Minibinder variants against a MarR family regulator

The target is a MarR family transcriptional regulator from Aliidongia. The site was a mostly helical surface on which a methionine lay among polar and charged side chains, and the binder was a 91-residue minibinder. Nothing here was measured: all structures and outcomes came from a model that predicts protein structures.

Target sequence: MSSFDLQRYLPYLLNRAAIRITEAFQRELRKDDLTVVMWRVLAVLWHDRAMRLGALAEATTIEVSTLSRLVTSMQMRGLVSRTRCAEDARAVEVDLTDEGRAIAARIVPLALDYEATAIAGMSSEDGDALRRLLVRLYDNLSGLPEPPDSAEQV

Starting binder sequence: MNIDFENITVEQMIEIMDKYKNGDPEGKKQHKKLLKAVKALMVEEDAYDDFEEVDDEDMYLLVNSLVKKSKDPKYKKAKTVKELVKLQLSQ

Computed backbone of the complex, before any changes:
């Protein structure tokens, strides 16, 4: 019977690493009055440009009704624009404004700097393996049943 | 100070936010009224009805961004928060 070793337990390691990486980056985002969730929207739109609201929800992993409210607040701040598609008036397309694009362009290098710090001293081979293994771990779990209503239970 | 929150000026918004950030007790009281008033303006001007459910943290960040925008030459003609919001939405 192997003993439980917390220092090798992957959920523990992943959680500690994620907290460390995002903590300092969150402080940088707050200088532009942004949350990490708002940054995810900006980053996807900066990378992919205009998107239908449903595609944006999938790309950001944000529930659609939550994303709609978030996009509304970001639109009021002048970071994104929202228009109805000519082909389907029920469809909403979201894109960065010039101001949103400028903010995203300033923050992208910071995000990359924090990533570079997190993987400092890793070979390029190890960095690539880390990315592949994290994707594999995520994919292995995608077929599991939905957790109970208390989704924050660990 | 007697503030008409339905017609709150940009200068009054800046003053309330400054007092709040400095821990002023009157600023804390007025800050809550400010967030509620700005939220009401946004709901009135937004074609999408879901803005009413925006939480207090997001409202704080929005108001803070409005203060920063009020100092931008593009927005300096706005004297009230309502005018500032309308300018923002016309972009």
């Amino acid at each position: 019977m192997s003993s439980f070793d917390l220092q090798r337990y992957l959920p523990y390691l992943l959680n500690r690493a994620a907290i460390r990486i995002t903590e300092a980056f969150q402080r940088e985002l707050r200088k532009d009055d942004l949350t990490v969730v708002m940054w995810r929207v900006l980053a996807v739109l900066w990378h992919d440009r205009a998107m239908r609201l449903g595609a944006l929800a999938e790309a950001t992993t944000i529930e659609v009704s939550t994303l709609s409210r978030l996009v509304t607040s970001m639109q009021m701040r002048g970071l994104v624009s929202r228009t109805r598609c000519a082909e389907d008036a029920r469809a909403v397309e979201v894109d960065l404004t010039d101001e949103g694009r400028a903010i995203a362009a300033r923050i992208v290098p910071l995000a990359l700097d924090y990533e570079a710090t997190a993987i400092a001293g890793m070979s390029s081979e190890d960095g690539d393996a880390l990315r592949r293994l994290l994707v594999r771990l995520y994919d292995n779990l995608s077929g599991l049943p939905e957790p109970p209503d208390s989704a924050e239970q660990v | 100070m007697n503030i008409d929150f339905e017609n709150i000026t940009v200068e009054q918004m800046i003053e309330i936010m400054d007092k709040y950030k400095n821990g002023d007790p009157e600023g804390k009281k007025q800050h809550k009224k400010l967030l509620k008033a700005v939220k009401a303006l946004m709901v009135e001007e937004d074609a999408y009805d879901d803005f009413e459910e925006v939480d207090d943290e997001d409202m704080y960040l929005l108001v803070n961004s409005l203060v920063k925008k009020s100092k931008d030459p593009k927005y300096k003609k706005a004297k009230t928060v309502k005018e500032l919001v309308k300018l923002q939405l016309s972009q």

Residues below belong to the binder unless marked as the target's. At the start, M42 in helix 2, D46 and F51 in the following loop, and L89 in helix 4 gathered around target M76. The same loop ran along target S68, R69, T72 and S73. In helix 3, L61, N64 and K68 met target D33, while L62 and K69 reached target R77.

The first variant, M42→F/D50→E/Q88→A, was predicted to bind more weakly than the starting design. M42 had rested on target M76, D50 had hydrogen-bonded to target S68 and leaned on target R69, and Q88 in helix 4 had lain against target R77. The model could not place the variant reliably, so its contacts were unknown. A rigid ring, a longer acid or the loss of the glutamine could each have disturbed the fit.

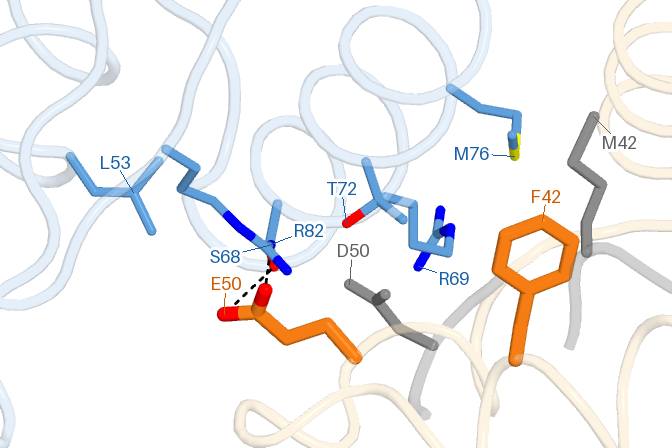
D50→E and M42→F near target S68, R69, T72 and M76, with old side chains in gray, new ones in orange and target residues in blue. The close-ups each come from a single predicted structure, whose polar contacts are dashed; the description keeps to bonds found in a majority of the models.

With M42→V/D49→E/D55→G, also made from the starting design, predicted affinity was far higher. The smaller V42 still touched target M76, while loop positions 49 and 55 had no lasting contact before or after. Elsewhere, Y48 gained packing against target Q75 and M76, and D50 against target T72, although F51 left target S73 and E53 lost its salt bridge to target R69. Valine may have made room for the tyrosine, or glycine may have let the loop settle differently. All three replacements were carried forward as the best design so far.

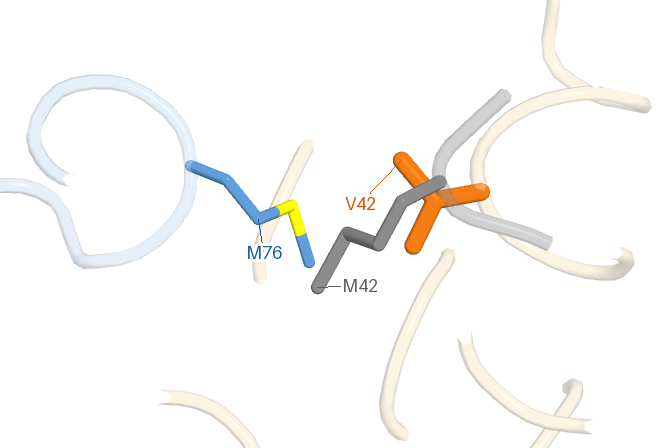
M42→V beside target M76.

D24→S/E44→N/E53→R was far less likely to bind, by the model, than the best design so far. Of the three old residues, only E53 in the loop had touched the target, at R69. No dependable arrangement emerged for the variant, and the charge reversal could not be separated from the two replacements outside the interface.

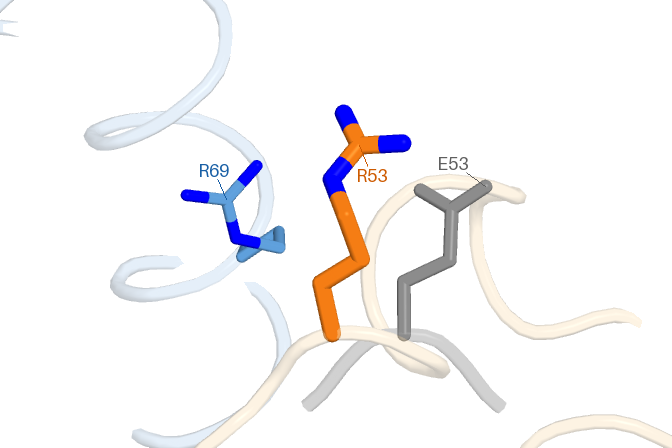
E53→R beside target R69.

The related D24→S/H31→E/E53→R was predicted to bind much worse, again with an uncertain placement. H31 in helix 2 had made no regular contact with the target. This variant shared two replacements with the previous one, so the pair could not show whether either was responsible.

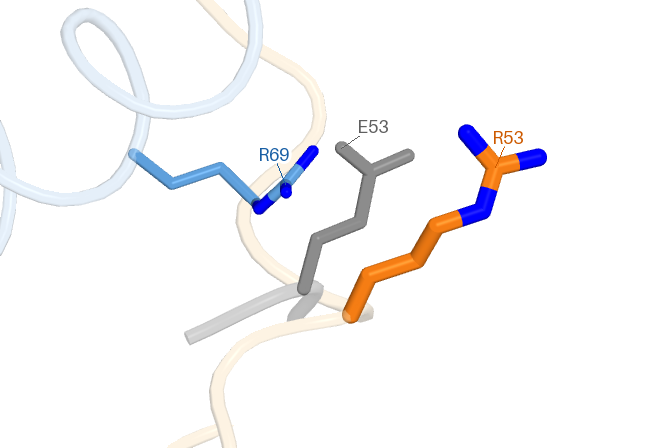
Target R69 and the binder's E53→R replacement.

V54→A/E57→Q/K69→L proved far inferior by the score. V54 in the loop had sat against target S73, and E57 in helix 3 had only grazed target T35. K69 had made both a hydrogen bond to the backbone of target R77 and a salt bridge to target E99. Leucine can make neither, a plausible but unproven reason why the model found no convincing complex.

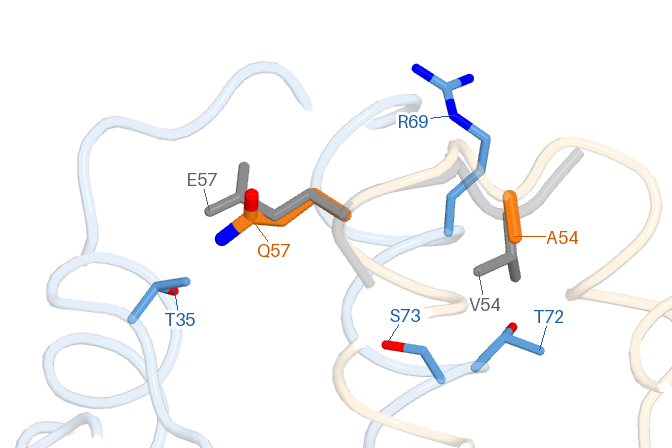
V54→A and E57→Q, overlaid on the earlier design's pose, with target T35, R69, T72 and S73.

Predicted affinity was much lower for N2→D/D50→E/N64→D. N2 had been outside the interface, but D50 had hydrogen-bonded to target S68 and T72, and N64 to target D33. The new contacts could not be established. An aspartate at 64 would lose the amide's hydrogen-bond donor and face another negative charge, while a glutamate at 50 might overreach the two hydroxyls.

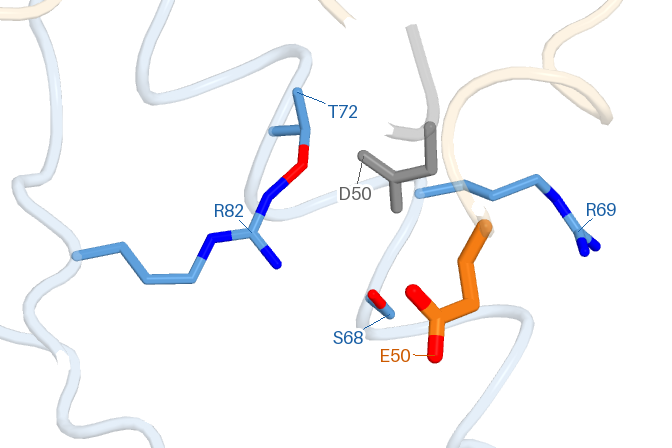
D50→E among target S68, R69, T72 and R82.

V42→T/E57→K/L62→I was predicted to bind far more weakly. T42 stayed on target M76, K57 brushed target D33 instead of T35, and I62 added target S73 to the leucine's contacts with M76 and R77. The binder shifted, however. D46 picked up a hydrogen bond to target T72 and a salt bridge to target R82, and F51 regained target S73, but Y48 came away from target T72, Q75 and M76. The added contacts apparently did not make up for the displaced tyrosine.

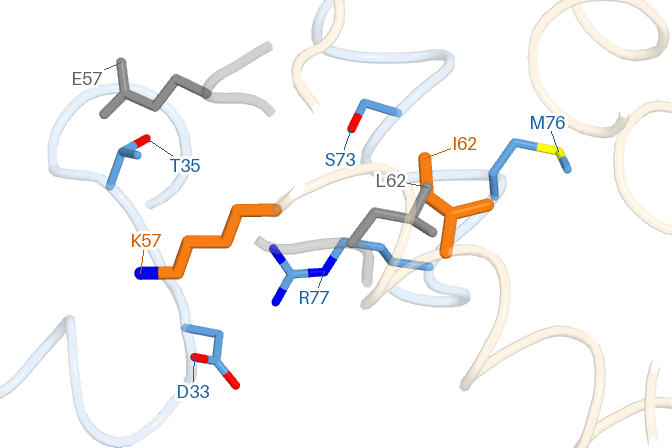
L62→I and E57→K with target D33, T35, S73, M76 and R77.

By the model, Y48→I/F51→L/L62→I was much less likely to bind. The loop rings of Y48 and F51 had both covered target T72 and M76, with L62 also against that methionine. All three positions were still hydrophobic, yet the variant had no clear docking position. This suggested that side-chain size and shape mattered here as well.

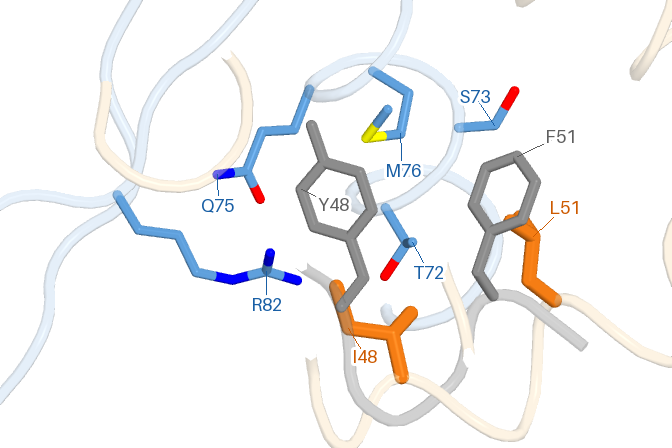
Y48→I and F51→L near target T72, S73, Q75 and M76.

E53→Y/D58→Q/L61→K was markedly inferior by the score. E53 had lain against target R69. In helix 3, D58 had skimmed target M38, L70 and S73, and L61 had rested on target D33 and M38. The variant's geometry was unresolved. Although lysine might seem a good partner for target D33, it would also put a charge where leucine had covered a nonpolar methionine.

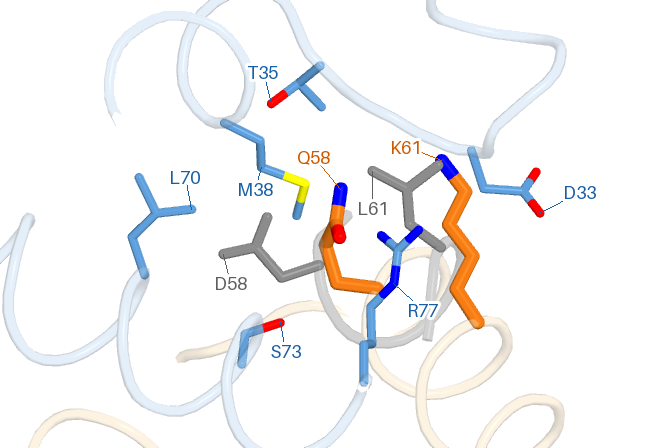
L61→K and D58→Q near target D33, M38, L70 and S73.

For A40→S/V42→L/V54→I, predicted affinity fell sharply. A40 in helix 2 had not engaged the target, whereas V42 and V54 had touched target M76 and S73, respectively. Each valine grew by just one carbon, so crowding was a possible cause, but there was no trustworthy complex in which to check it.

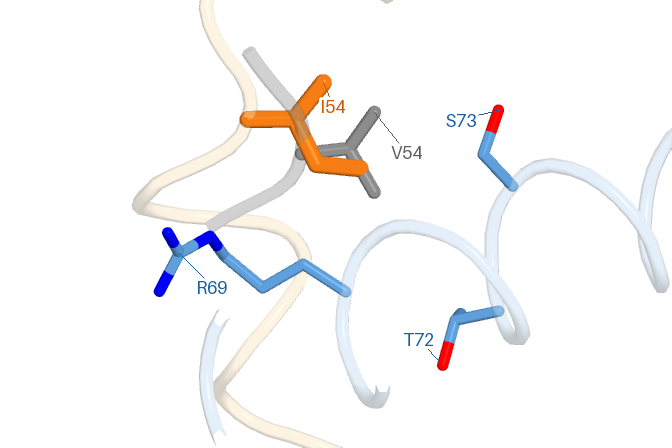
V54→I alongside target R69, T72 and S73.

E53→D/L62→S/Q88→A was predicted to bind far worse. All three side chains became shorter, and the model could not settle on a binding mode. E53 had touched target R69, L62 had covered target M76 and R77, and Q88 had hydrogen-bonded to the backbone of those same two residues. Serine would offer little nonpolar surface and alanine no side-chain hydrogen bonds, probably loosening the hold on this end of the target helix.

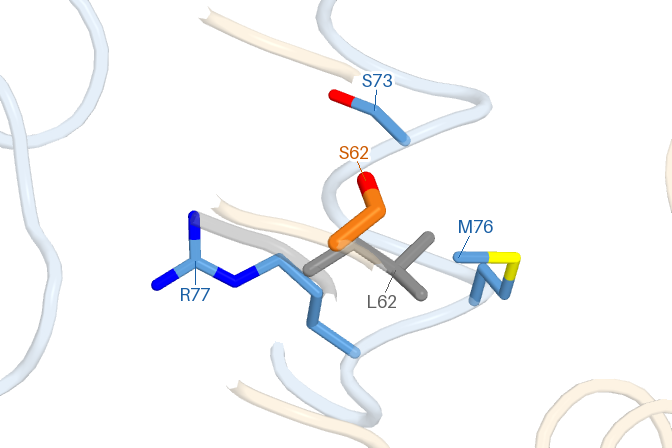
L62→S facing target S73, M76 and R77.

V42→L/Y48→F/F51→Y had a much lower predicted affinity. All three original residues had contacted target M76, and the variant could not be positioned with any certainty. Keeping both rings was evidently not enough when one lost a hydroxyl, the other gained one and residue 42 grew. Leucine at 42 had now appeared in two poor variants, though never alone.

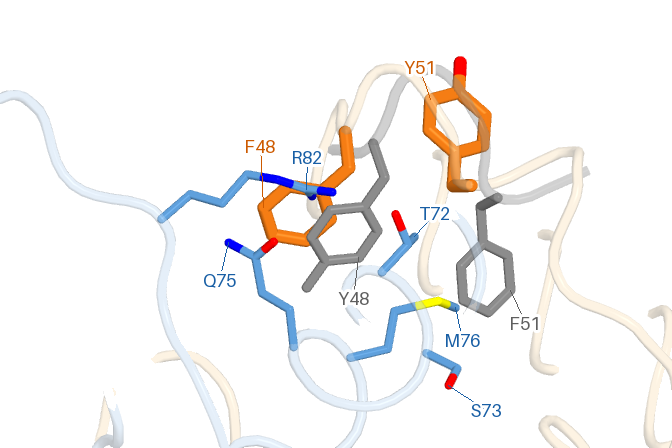
Y48→F and F51→Y near target T72, S73, Q75 and M76.

Q30→L/A40→S/E53→R was predicted to bind more tightly and became the best design so far. Positions 30 and 40 in helix 2 stayed out of the interface, and R53 lay against target R69 as the glutamate had, so the contacts did not explain the gain. Two arginines can pack together despite their like charges. The earlier losses involving E53→R or A40→S therefore probably depended on the accompanying replacements.

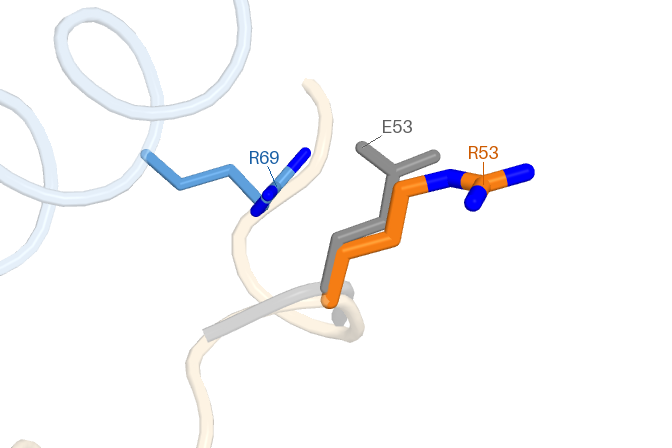
The E53→R replacement next to target R69.

E6→S/D24→S/A47→P was far inferior by the score to that new design. None of these loop residues had held a persistent contact with the target, yet the model no longer docked the binder convincingly. An effect on the binder's own shape was possible, but the contacts offered no explanation.

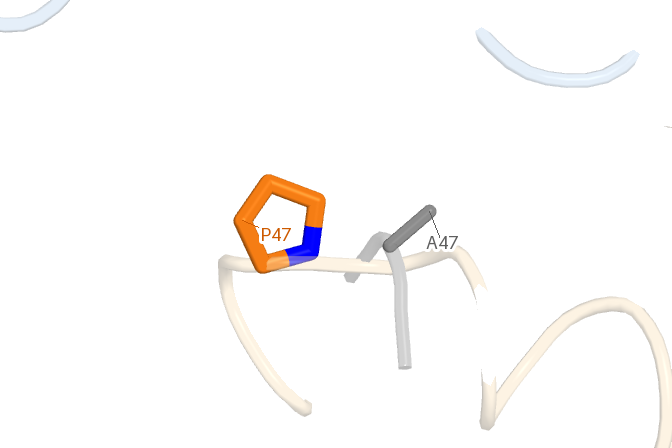
A47→P, with no target residue near enough to be drawn.

E44→N/V63→I was predicted to bind much more weakly. Neither position 44 in helix 2 nor position 63 in helix 3 touched the target consistently, before or after, so any cause was presumably indirect. Asparagine suits a helix less well than glutamate, and a larger residue at 63 could have altered the binder's internal packing.

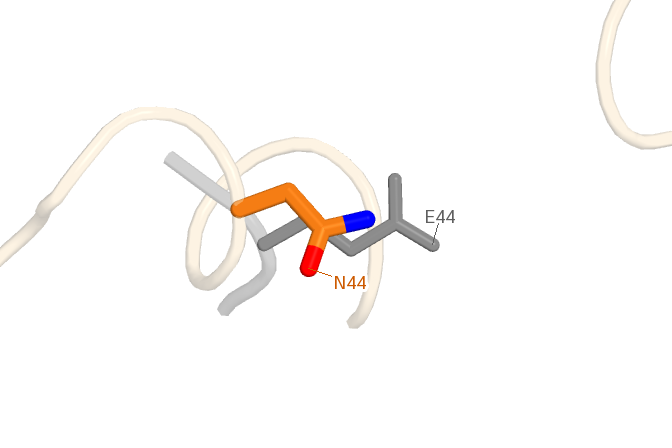
E44→N, with no target residue in drawing range.

Predicted affinity was higher with D46→G/A47→P, and both replacements were kept in the best design so far. Neither position had a stable target contact just before or after the change. Both directly precede Y48, so a flexible glycine followed by a rigid proline may have favored a turn that presented the aromatic residues well. The result also suggested that A47→P was not harmful in itself.

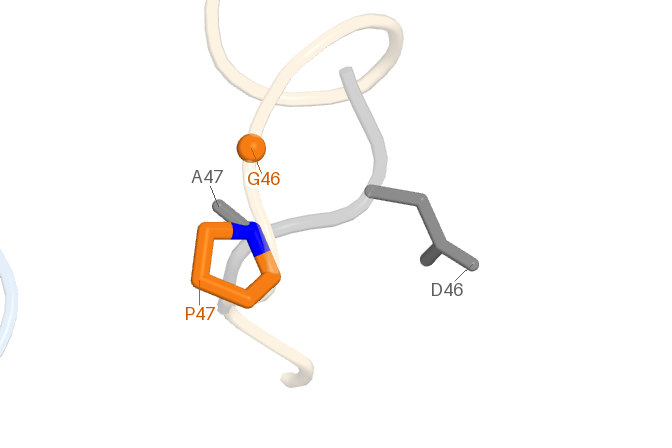
D46→G and A47→P, with no target residue close enough to show.

Q12→E/D24→S left predicted affinity about the same and was not kept. Position 12 in helix 1 and loop position 24 remained outside the interface. D24→S had featured in three large losses, but its tolerance here argued against blaming it alone.

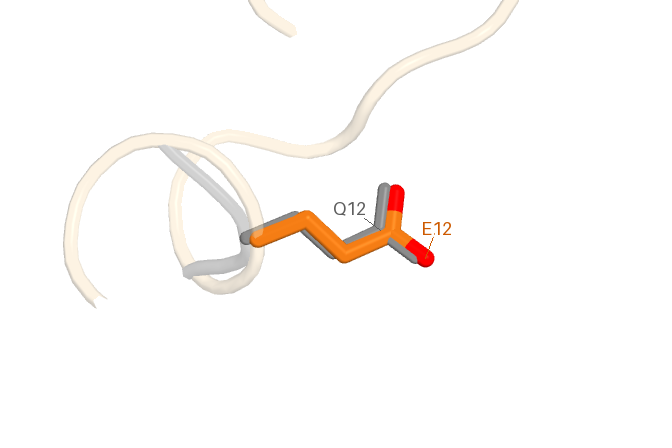
Q12→E, with no target residue nearby to draw.

V42→Y/R53→E/K68→Y was far less likely to bind, by the model. V42 had touched target M76 and R53 target R69, while K68 had formed a salt bridge with target D33 and a hydrogen bond to the backbone of target K31. No reliable complex was obtained. Tyrosine would remove the charge pair at 68 and might crowd position 42. Both were likelier causes than the return to E53, which earlier designs had accommodated.

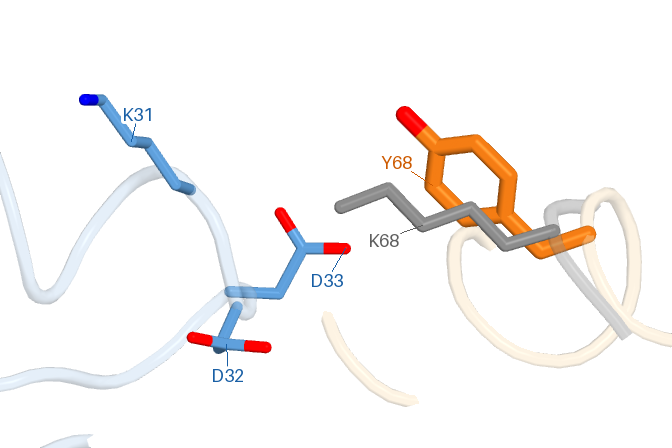
K68→Y near target K31, D32 and D33.

The best design overall carried Q30→L/A40→S/M42→V/D46→G/A47→P/D49→E/E53→R/D55→G. It was predicted to bind far more tightly than the starting design, and its interface was modelled with confidence.

Final binder sequence: MNIDFENITVEQMIEIMDKYKNGDPEGKKLHKKLLKAVKSLVVEEGPYEDFERVGDEDMYLLVNSLVKKSKDPKYKKAKTVKELVKLQLSQ

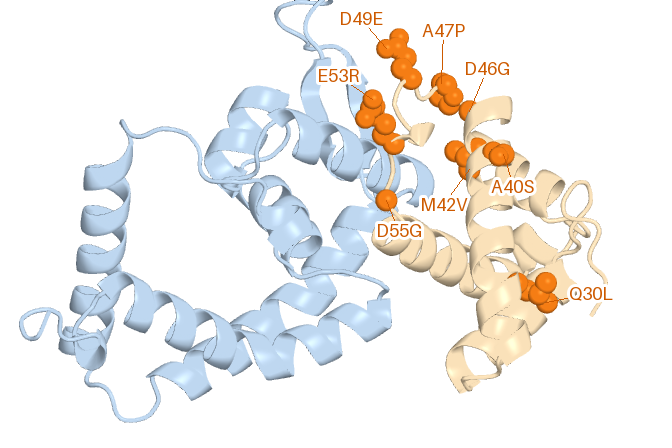
The whole final complex, with the target in pale blue, the binder in pale orange and side chains that differ from the start as orange spheres.

The predictions favored a closely fitted hydrophobic cluster around target M76: a small valine at 42, tyrosine at 48, phenylalanine at 51, and leucines at 62 and 89. Beside it, V54 covered target S73, L61 covered target D33 and M38, and a long side chain at 53, arginine in the final design, lay along target R69. Polar contacts completed the interface, with the N64 amide and positive K68 at target D33, K69 at target E99, negative E57 at target R30, and the Q88 amide at the backbone of target M76 and R77.

Because replacements always came in groups, these preferences remained inferences. The predictions argued against larger residues at 42, reshaping the aromatic pair, making 61 or 62 polar, placing an acid at 64, shortening Q88, or removing the lysines at 68 and 69. They favored keeping those contact residues while admitting glycine or proline at neighboring loop positions, with the caution that even replacements outside the interface could bring large predicted losses.